# A helical minibinder against a bacterial glyoxalase

The starting design is a minibinder of 90 residues whose three helices sit against a bacterial glyoxalase, shown here as a sequence that may be one domain of the protein. All structures and binding effects are computer predictions, not measurements.

Target sequence: MIKKTRHTGLVIRNLNKSLNFYENLGFQLWKREVEEGKFIDTVVGIQSVSVETAKLHGPDGSMIELLQYHSHPEKKEKVNSPSNTLGCSHIAFTVDNIEETCKQIIDMGGNLVNHPAISPSGNVKVAYCHDIDGIILELVEELV

Starting design: MTKEDVMNLRREMAKEQQKVKSIKELVKAYKKYRKKNKKYVKAAIKDARKNVKDKKERKRIIKKIRKFKRVAKKEVKFAERLLELEKANQ

Folding the sequences together gives this model.
Amino acid sequence: MIKKTRHTGLVIRNLNKSLNFYENLGFQLWKREVEEGKFIDTVVGIQSVSVETAKLHGPDGSMIELLQYHSHPEKKEKVNSPSNTLGCSHIAFTVDNIEETCKQIIDMGGNLVNHPAISPSGNVKVAYCHDIDGIILELVEELV
Amino acid sequence: MTKEDVMNLRREMAKEQQKVKSIKELVKAYKKYRKKNKKYVKAAIKDARKNVKDKKERKRIIKKIRKFKRVAKKEVKFAERLLELEKANQ
């Protein structure tokens, strides 16, 4: 049985750029390290891996992990994938002002999938975005 | 009349957003929503001035009502920014 959600891992192209992006959204760097050796090779299923990771805490103590593969970097160009792309496709954040957060994301080189929309109940505003690597972010503002 | 009226305005705007087919229409929808918001705010401030006797409580209530107006203005500005970005990328 799953006991708890531990963290969400995001594979990205440039750790310094992604750190700046997520720190500006309210995350705080906790630990940054390079992982190499037989253990990490076994875990990820790739031989001779060199991966640099950064674990960040959100304001609520939740954790994301940013991963840059130095040894086997993704060669494909950034793609802002459609929201229905298969796989683990997004992470959702509660925000205090969705329009300001969308503006920050655009200004930092991200992408807005569509404008924030008010839910039919009127209780939330929701928007999907892409970070600087095309990772889907869901933003939710709770309306009082 | 304050919380229920705000929720009804939001539900109305949610329905209008579902009909929007362009960013230009989105701007128009938010401007209409802002006009309704202004009417609500004006009436709510008049009611607070007439019916809330304690000066400190009256000021606090009016400050909250004015925030609702500022939020609607910012929503229009964001929609207008999206329209500007669309024109620049044509």
């Amino acid at each position: 049985m799953i006991k708890k959600t531990r963290h969400t891992g995001l594979v990205i192209r440039n750790l310094n750029k992604s750190l700046n992006f997520y720190e500006n959204l309210g995350f705080q760097l906790w630990k940054r390290e390079v992982e190499e050796g037989k253990f990490i090779d076994t875990v990820v299923g790739i031989q001779s891996v060199s991966v640099e990771t950064a674990k960040l805490h959100g304001p609520d103590g939740s954790m994301i992990e940013l991963l840059q593969y130095h040894s086997h970097p993704e060669k494909k160009e950034k793609v802002n994938s459609p929201s229905n792309t298969l796989g683990c496709s997004h992470i959702a954040f509660t925000v205090d002002n969705i329009e300001e957060t969308c503006k920050q994301i655009i200004d930092m080189g991200g992408n807005l999938v569509n404008h924030p929309a008010i839910s039919p109940s009127g209780n939330v505003k929701v928007a999907y975005c892409h970070d600087i690597d095309g990772i889907i972010l869901e933003l939710v503002e709770e309306l009082v | 009349m304050t919380k229920e009226d705000v929720m009804n305005l939001r539900r109305e705007m949610a329905k209008e957003q579902q009909k929007v087919k362009s960013i230009k229409e989105l701007v128009k929808a938010y401007k209409k929503y802002r006009k309704k918001n202004k009417k609500y705010v004006k009436a709510a401030i008049k009611d607070a001035r007439k019916n809330v006797k304690d000066k400190k409580e009256r000021k606090r209530i009016i400050k909250k009502i004015r925030k609702f107006k500022r939020v609607a203005k910012k929503e229009v500005k964001f929609a207008e920014r999206l329209l500007e970005l669309e024109k620049a990328n044509q």

Binder helix 1 follows the target loop from H115 to N123. Its M13, A14 and Q17 gather around target I118, while its M7, R10 and R11 meet the loop farther along. Helix 2 rests L26 on target H115. Helix 3 places E75 by target K125, F78 and R81 against the target helix carrying K103, and L82 on target L112 and H115.

Each candidate is made from the best design so far, the incumbent, and compared with it. Replacements carry forward only when their candidate becomes the incumbent.

## Helices 1 and 2 along the target loop

Upon replacement of Q to L at position 17, the complex is predicted to form less readily. Binder Q17 lies against target H115, A117 and I118 and hydrogen bonds to the backbone of P116 and I118. A leucine side chain cannot make such bonds, which may matter in this version of the interface, though the candidate has no reliable pose to confirm it.

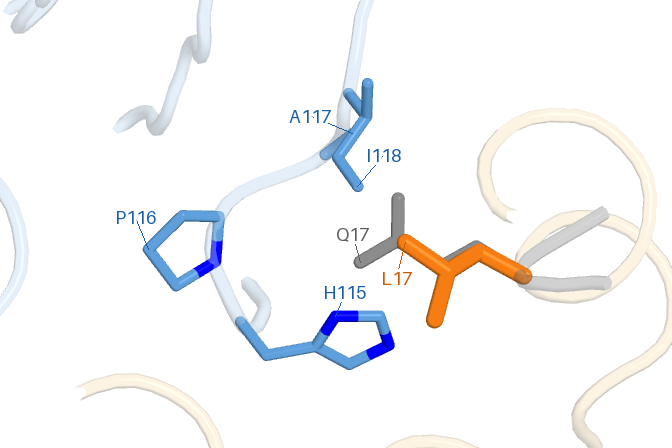
Q to L at position 17 beside target H115, P116, A117 and I118, with the old side chain gray, the new one orange and target residues blue. The close-ups each come from a single predicted structure, whose polar contacts are dashed; a bond that most other predictions lack is treated as absent in the text.

For the variant with R to E at position 10, the computed strength of binding shrinks sharply. Binder R10 touches target G122 and L143 and donates a hydrogen bond to the backbone of V144. The model cannot place the variant with confidence. Glutamate is shorter, opposite in charge and not a donor, so it probably fits this spot poorly.

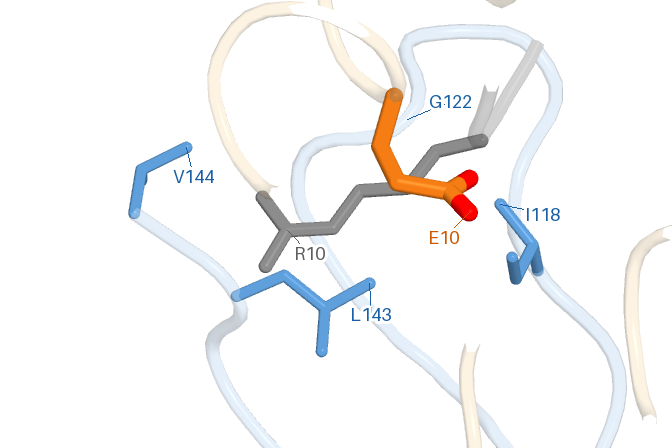
R to E at position 10, with target I118, G122, L143 and V144.

Per the model, M to Y at position 7 together with L to N at position 26 probably lowers affinity a great deal. Binder M7 rests on target G122 and N123, and binder L26 on target H115. No dependable pose emerges after the change. A rigid ring may crowd the loop, or asparagine may give up useful nonpolar contact, but the effects cannot be separated.

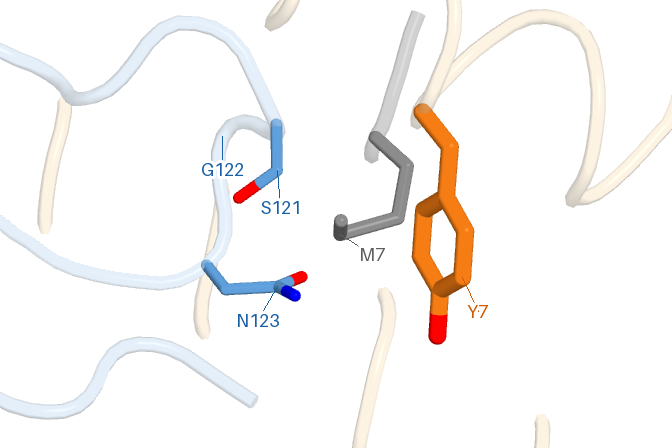
M to Y at position 7, with target S121, G122 and N123.

## Helix 3 and the surface around target K103 and K125

The double mutation of E to Y at position 75 and F to D at position 78 severely compromises predicted affinity. Binder E75 forms a salt bridge with target K125, and binder F78 nestles among target E99, C102, K103, L112 and P116. The candidate, whose placement is uncertain, removes the bridging charge and puts a small acid where the ring covers a partly hydrophobic patch. Either could be costly.

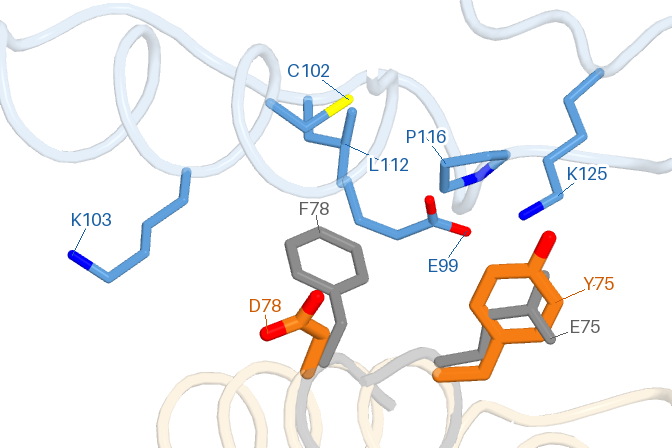
F to D at position 78 and E to Y at position 75, laid onto the earlier design's pose, with target E99, C102, K103, L112, P116 and K125.

R to L at position 81 in the binder is expected to raise affinity for the target. Arginine pairs with target D107 but also presses its positive charge close to target K103. Leucine keeps the K103 contact without the repulsion. That relief seems to outweigh losing both the salt bridge and the hydrogen bond from binder R10 to target V144. This candidate becomes the incumbent.

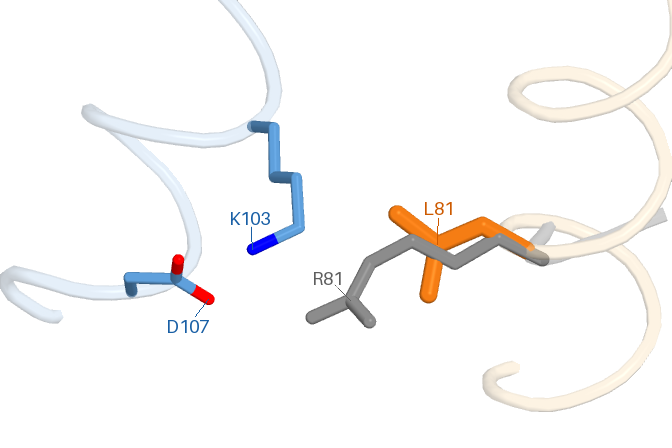
R to L at position 81, with target K103 and D107.

With I to L at position 65, the variant's predicted affinity probably stays level with the incumbent's. Neither side chain at this helix 3 position keeps in touch with the target, and the two are alike in size and hydrophobicity. The incumbent retains I65.

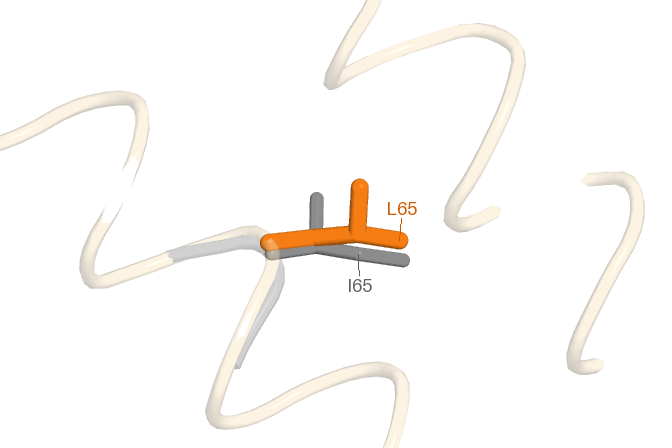
I to L at position 65, with no target residue near enough to draw.

Upon a change of E to R at position 75, the modelled complex forms far less readily. The glutamate sits near the like charge of target E99, but it also pairs with target K125. Arginine yields no trustworthy pose. A plausible reading is that the K125 pairing matters much more than the repulsion from E99.

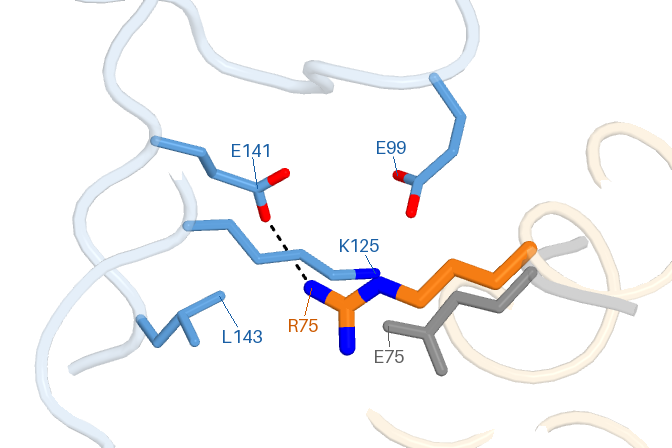
E to R at position 75, with target E99, K125, E141 and L143.

## Helices 1 and 3 around the loop and the target's C-terminal end

For the variant with Q to Y at position 17 and L to D at position 81, the predicted strength of binding shrinks. Binder Y17 stays on the loop, hydrogen bonding to target H115 and the P116 backbone. Binder D81, however, loses steady contact with target K103, and binder M7 leaves target G122 and N123. Lost packing at position 81 may contribute, as may a shift around the larger tyrosine.

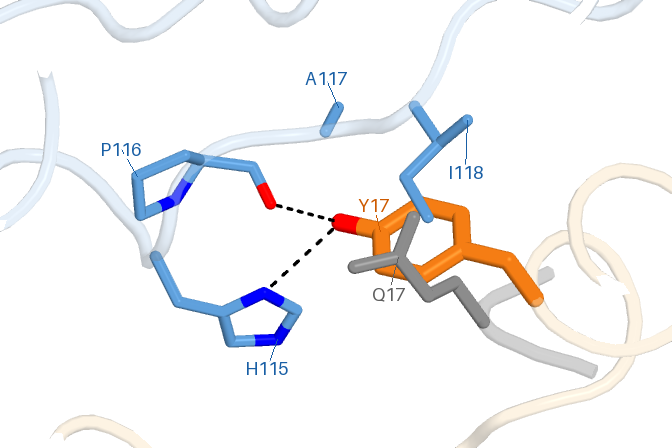
Q to Y at position 17, with target H115, P116, A117 and I118.

Per the model, R to F at position 10 with A to L at position 14 probably lowers affinity steeply. In the incumbent, binder R10 hydrogen bonds to the backbone of target L143, and binder A14 lies against target I118. The candidate cannot be positioned reliably. It removes a donor and adds bulk close to the loop, and either change could explain the drop.

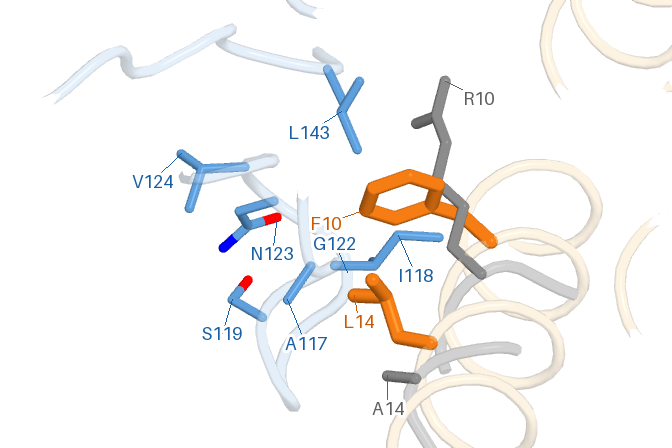
R to F at position 10 and A to L at position 14, laid onto the earlier design's pose, with target residues including I118, G122 and L143.

The F to L mutation at position 68 boosts predicted affinity. Neither residue holds a lasting contact with the target, so the effect is presumably indirect, perhaps through how the binder's helices settle together. Binder R10 and Q17 gain packing on target I118, while contacts with target N123 and the P116 backbone are lost. L68 joins L81 in the new incumbent.

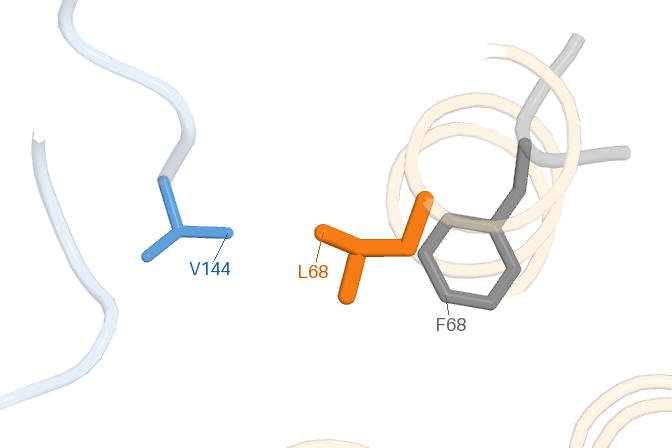
F to L at position 68, with target V144.

R to H at position 11 plus L to Y at position 68 is expected to lower affinity. Binder R11 touches target S121 and bonds to its backbone, whereas histidine bonds to the backbone of target P120. Binder Y68 only grazes target L143 and V144. Binder K67 gains a hold on L143, but binder M13 leaves target I118. The return of a ring at position 68 may be unfavorable, though this pair does not isolate it.

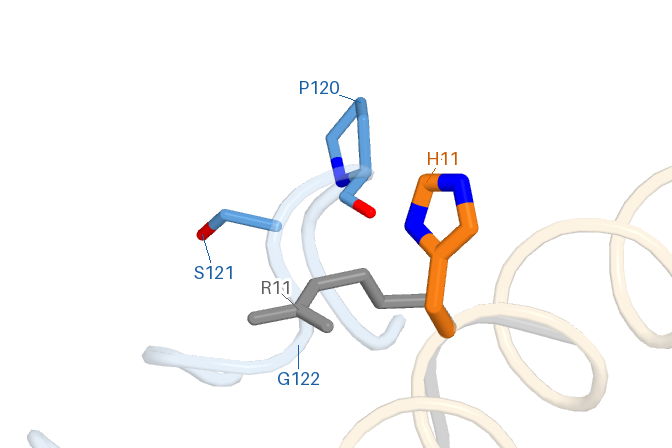
R to H at position 11, with target P120, S121 and G122.

With Q to L at position 17, now on the incumbent carrying L68 and L81, computed affinity probably stays level. Leucine gives up the hydrogen bond to the backbone of target I118 but still packs against that residue. The same replacement hurts the starting design, where Q17 also bonds to target P116, so there may be less to lose here. The incumbent keeps Q17.

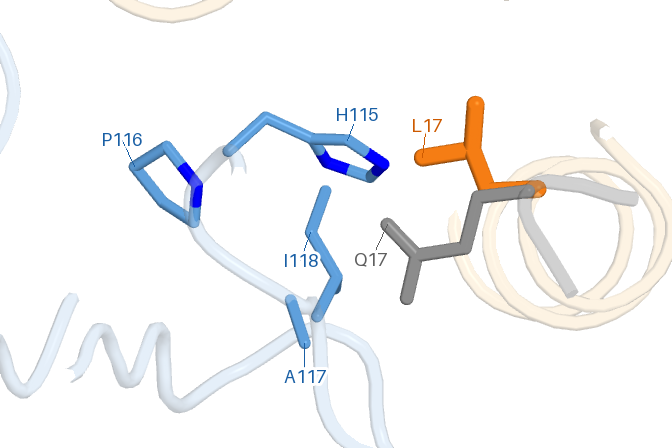
Q to L at position 17, with target H115, P116, A117 and I118.

Upon a change of E to D at position 75, the complex is predicted to form much less readily. Aspartate keeps the charge but is one methylene shorter, and the model finds no convincing pose. The salt bridge to target K125 therefore seems to need the reach of glutamate as well as its charge.

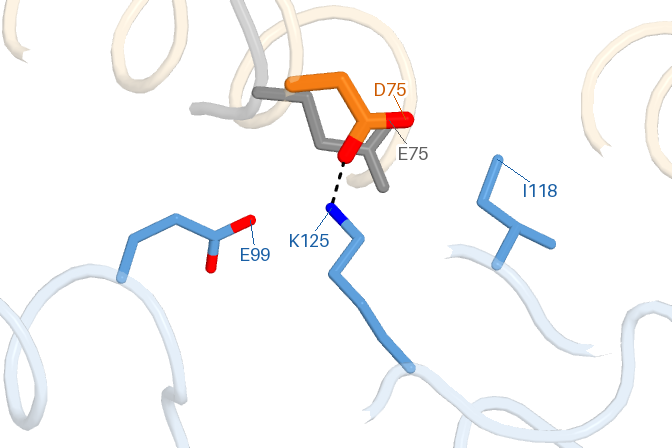
E to D at position 75, with target E99, I118 and K125.

## The target's acidic patch, its helix and I118

For the variant with K to R at position 74 and L to W at position 81, the modelled strength of binding grows. Binder K74 only brushes target N97 and E99, while arginine hydrogen bonds to N97 and forms salt bridges with target E99 and E141. Binder W81 keeps the contact with target K103 and extends to I106.

A broad guanidinium group suits a cluster of acids and amides, and an indole can cover more of the target helix than leucine. Binder K67 also gains a salt bridge with target E141. The credit cannot be divided, and both replacements pass into the new incumbent.

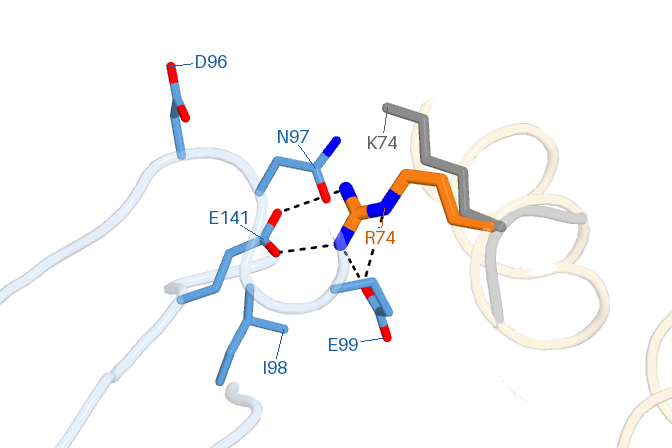
K to R at position 74, with target D96, N97, I98, E99 and E141.

The A to L mutation at position 14 badly compromises computed affinity. Alanine sits snugly on target I118, yet the larger leucine hardly touches it. Binder R11, M13 and Q17 also lose packing on target S121, I118 and A117, respectively. The extra bulk appears to prop helix 1 away from the loop.

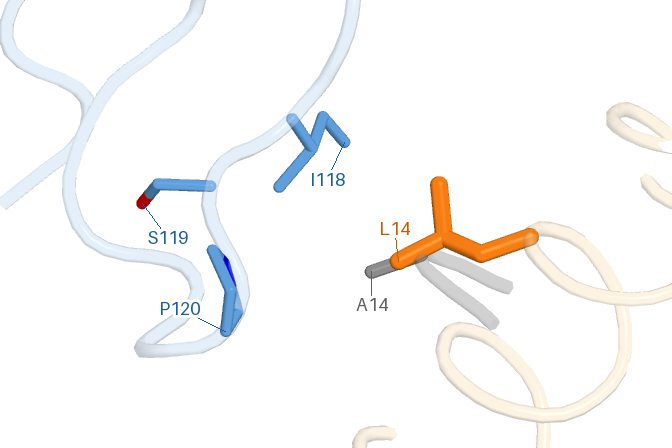
A to L at position 14, with target I118, S119 and P120.

Q to E at position 17 in the binder is expected to leave affinity intact. Glutamate has nearly the same shape, preserves the contacts with target A117 and I118, and adds a hydrogen bond to target H115. Meanwhile binder Y30 loses its contact with I118. The changes may offset one another, and the incumbent stands.

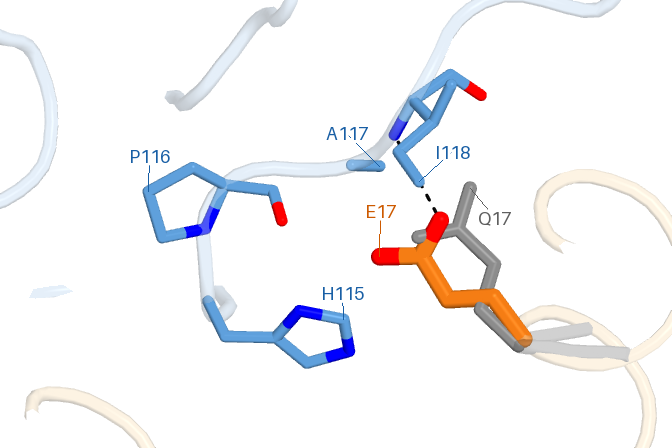
Q to E at position 17, with target H115, P116, A117 and I118.

## Helices 2 and 3 against the target

With L to D at position 26 and R to F at position 74, predicted affinity probably sinks far below the incumbent's. Binder D26 still touches target H115 and adds a hydrogen bond to it. Binder F74 lies against target E99 and E100, without arginine's bonds to N97, E99 and E141. A nonpolar ring among acids is a likely liability, although the new charge at position 26 may share the blame.

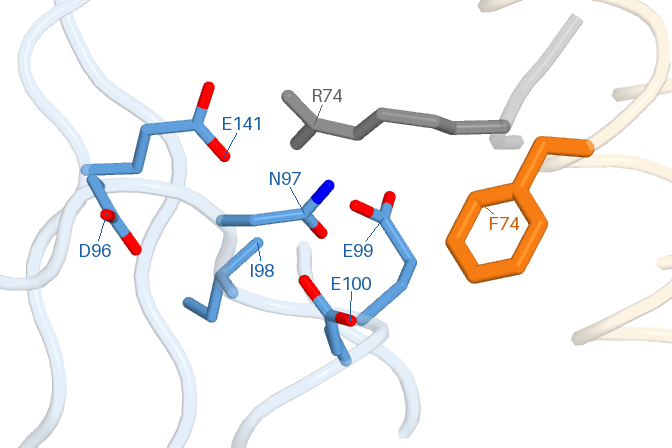
R to F at position 74, with target residues including N97, E99, E100 and E141.

With Y to F at position 30, the variant's modelled affinity probably stays level with the incumbent's. Both rings reach from helix 2 to target I118, suggesting that the hydroxyl is dispensable. Binder Q17 trades packing on I118 for contacts with target H115 and P116, with no evident net gain. Y30 stays.

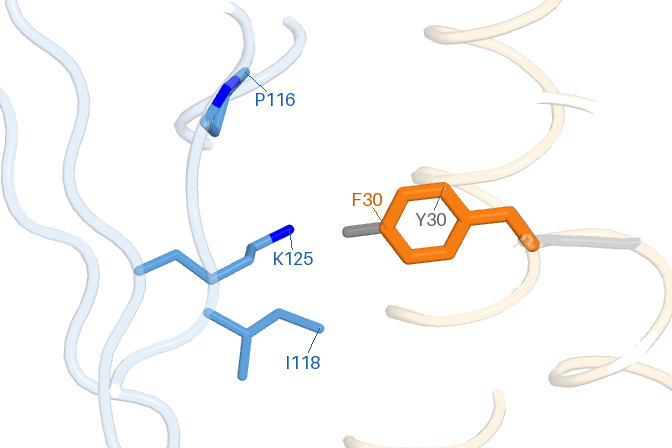
Y to F at position 30, with target P116, I118 and K125.

Upon a change of L to I at position 85, the complex is predicted to form about as readily. Near the end of helix 3, either side chain only skims target I106, so moving the branch point probably alters little. The incumbent keeps L85.

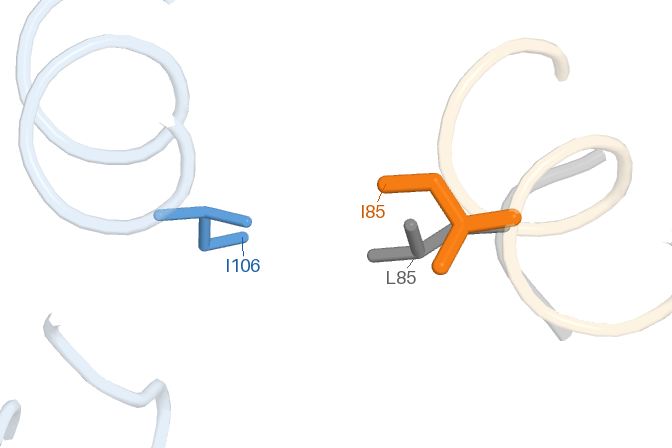
L to I at position 85, with target I106.

## The whole interface

The best design overall is the candidate that introduces R74 and W81. It differs from the start by F to L at position 68, K to R at position 74 and R to W at position 81. It is predicted to bind far better than the start, with a confidently modelled interface.

Best design: MTKEDVMNLRREMAKEQQKVKSIKELVKAYKKYRKKNKKYVKAAIKDARKNVKDKKERKRIIKKIRKLKRVAKREVKFAEWLLELEKANQ

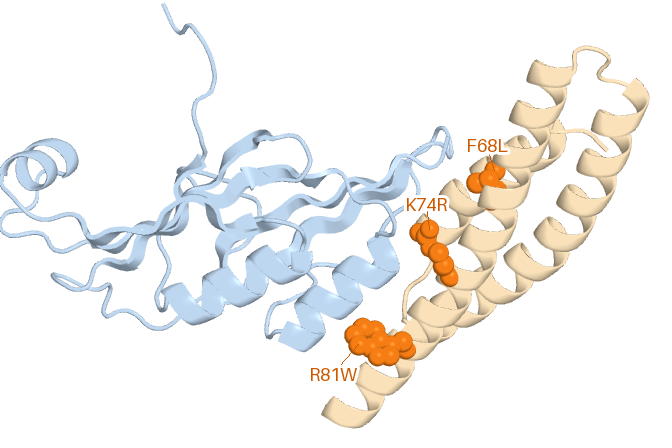
The whole complex, with the target pale blue, the binder pale orange and side chains that differ from the start as orange spheres.

On binder helix 3, the predictions favor glutamate at position 75 to reach target K125, and an uncharged, hydrophobic side chain at position 81 against target K103. Arginine at 74, facing target N97, E99 and E141, is favored together with tryptophan at 81. Binder F78 covers the patch around target L112 and P116, though its contribution is never tested alone. Leucine is preferred to phenylalanine at position 68, just off the interface.

Along the target loop, the predictions favor a small alanine at binder position 14 against target I118, and arginine at position 10. Position 17 accepts glutamate or leucine in the improved backgrounds where each is tried, and positions 30, 65 and 85 tolerate conservative replacements.

The changes to avoid are bulk at position 14, an acid at 10, and a shorter or positive side chain at 75. Paired replacements also argue, less firmly, against acids at 78 and 81, polar residues at 26, and aromatic rings at 7 and 74.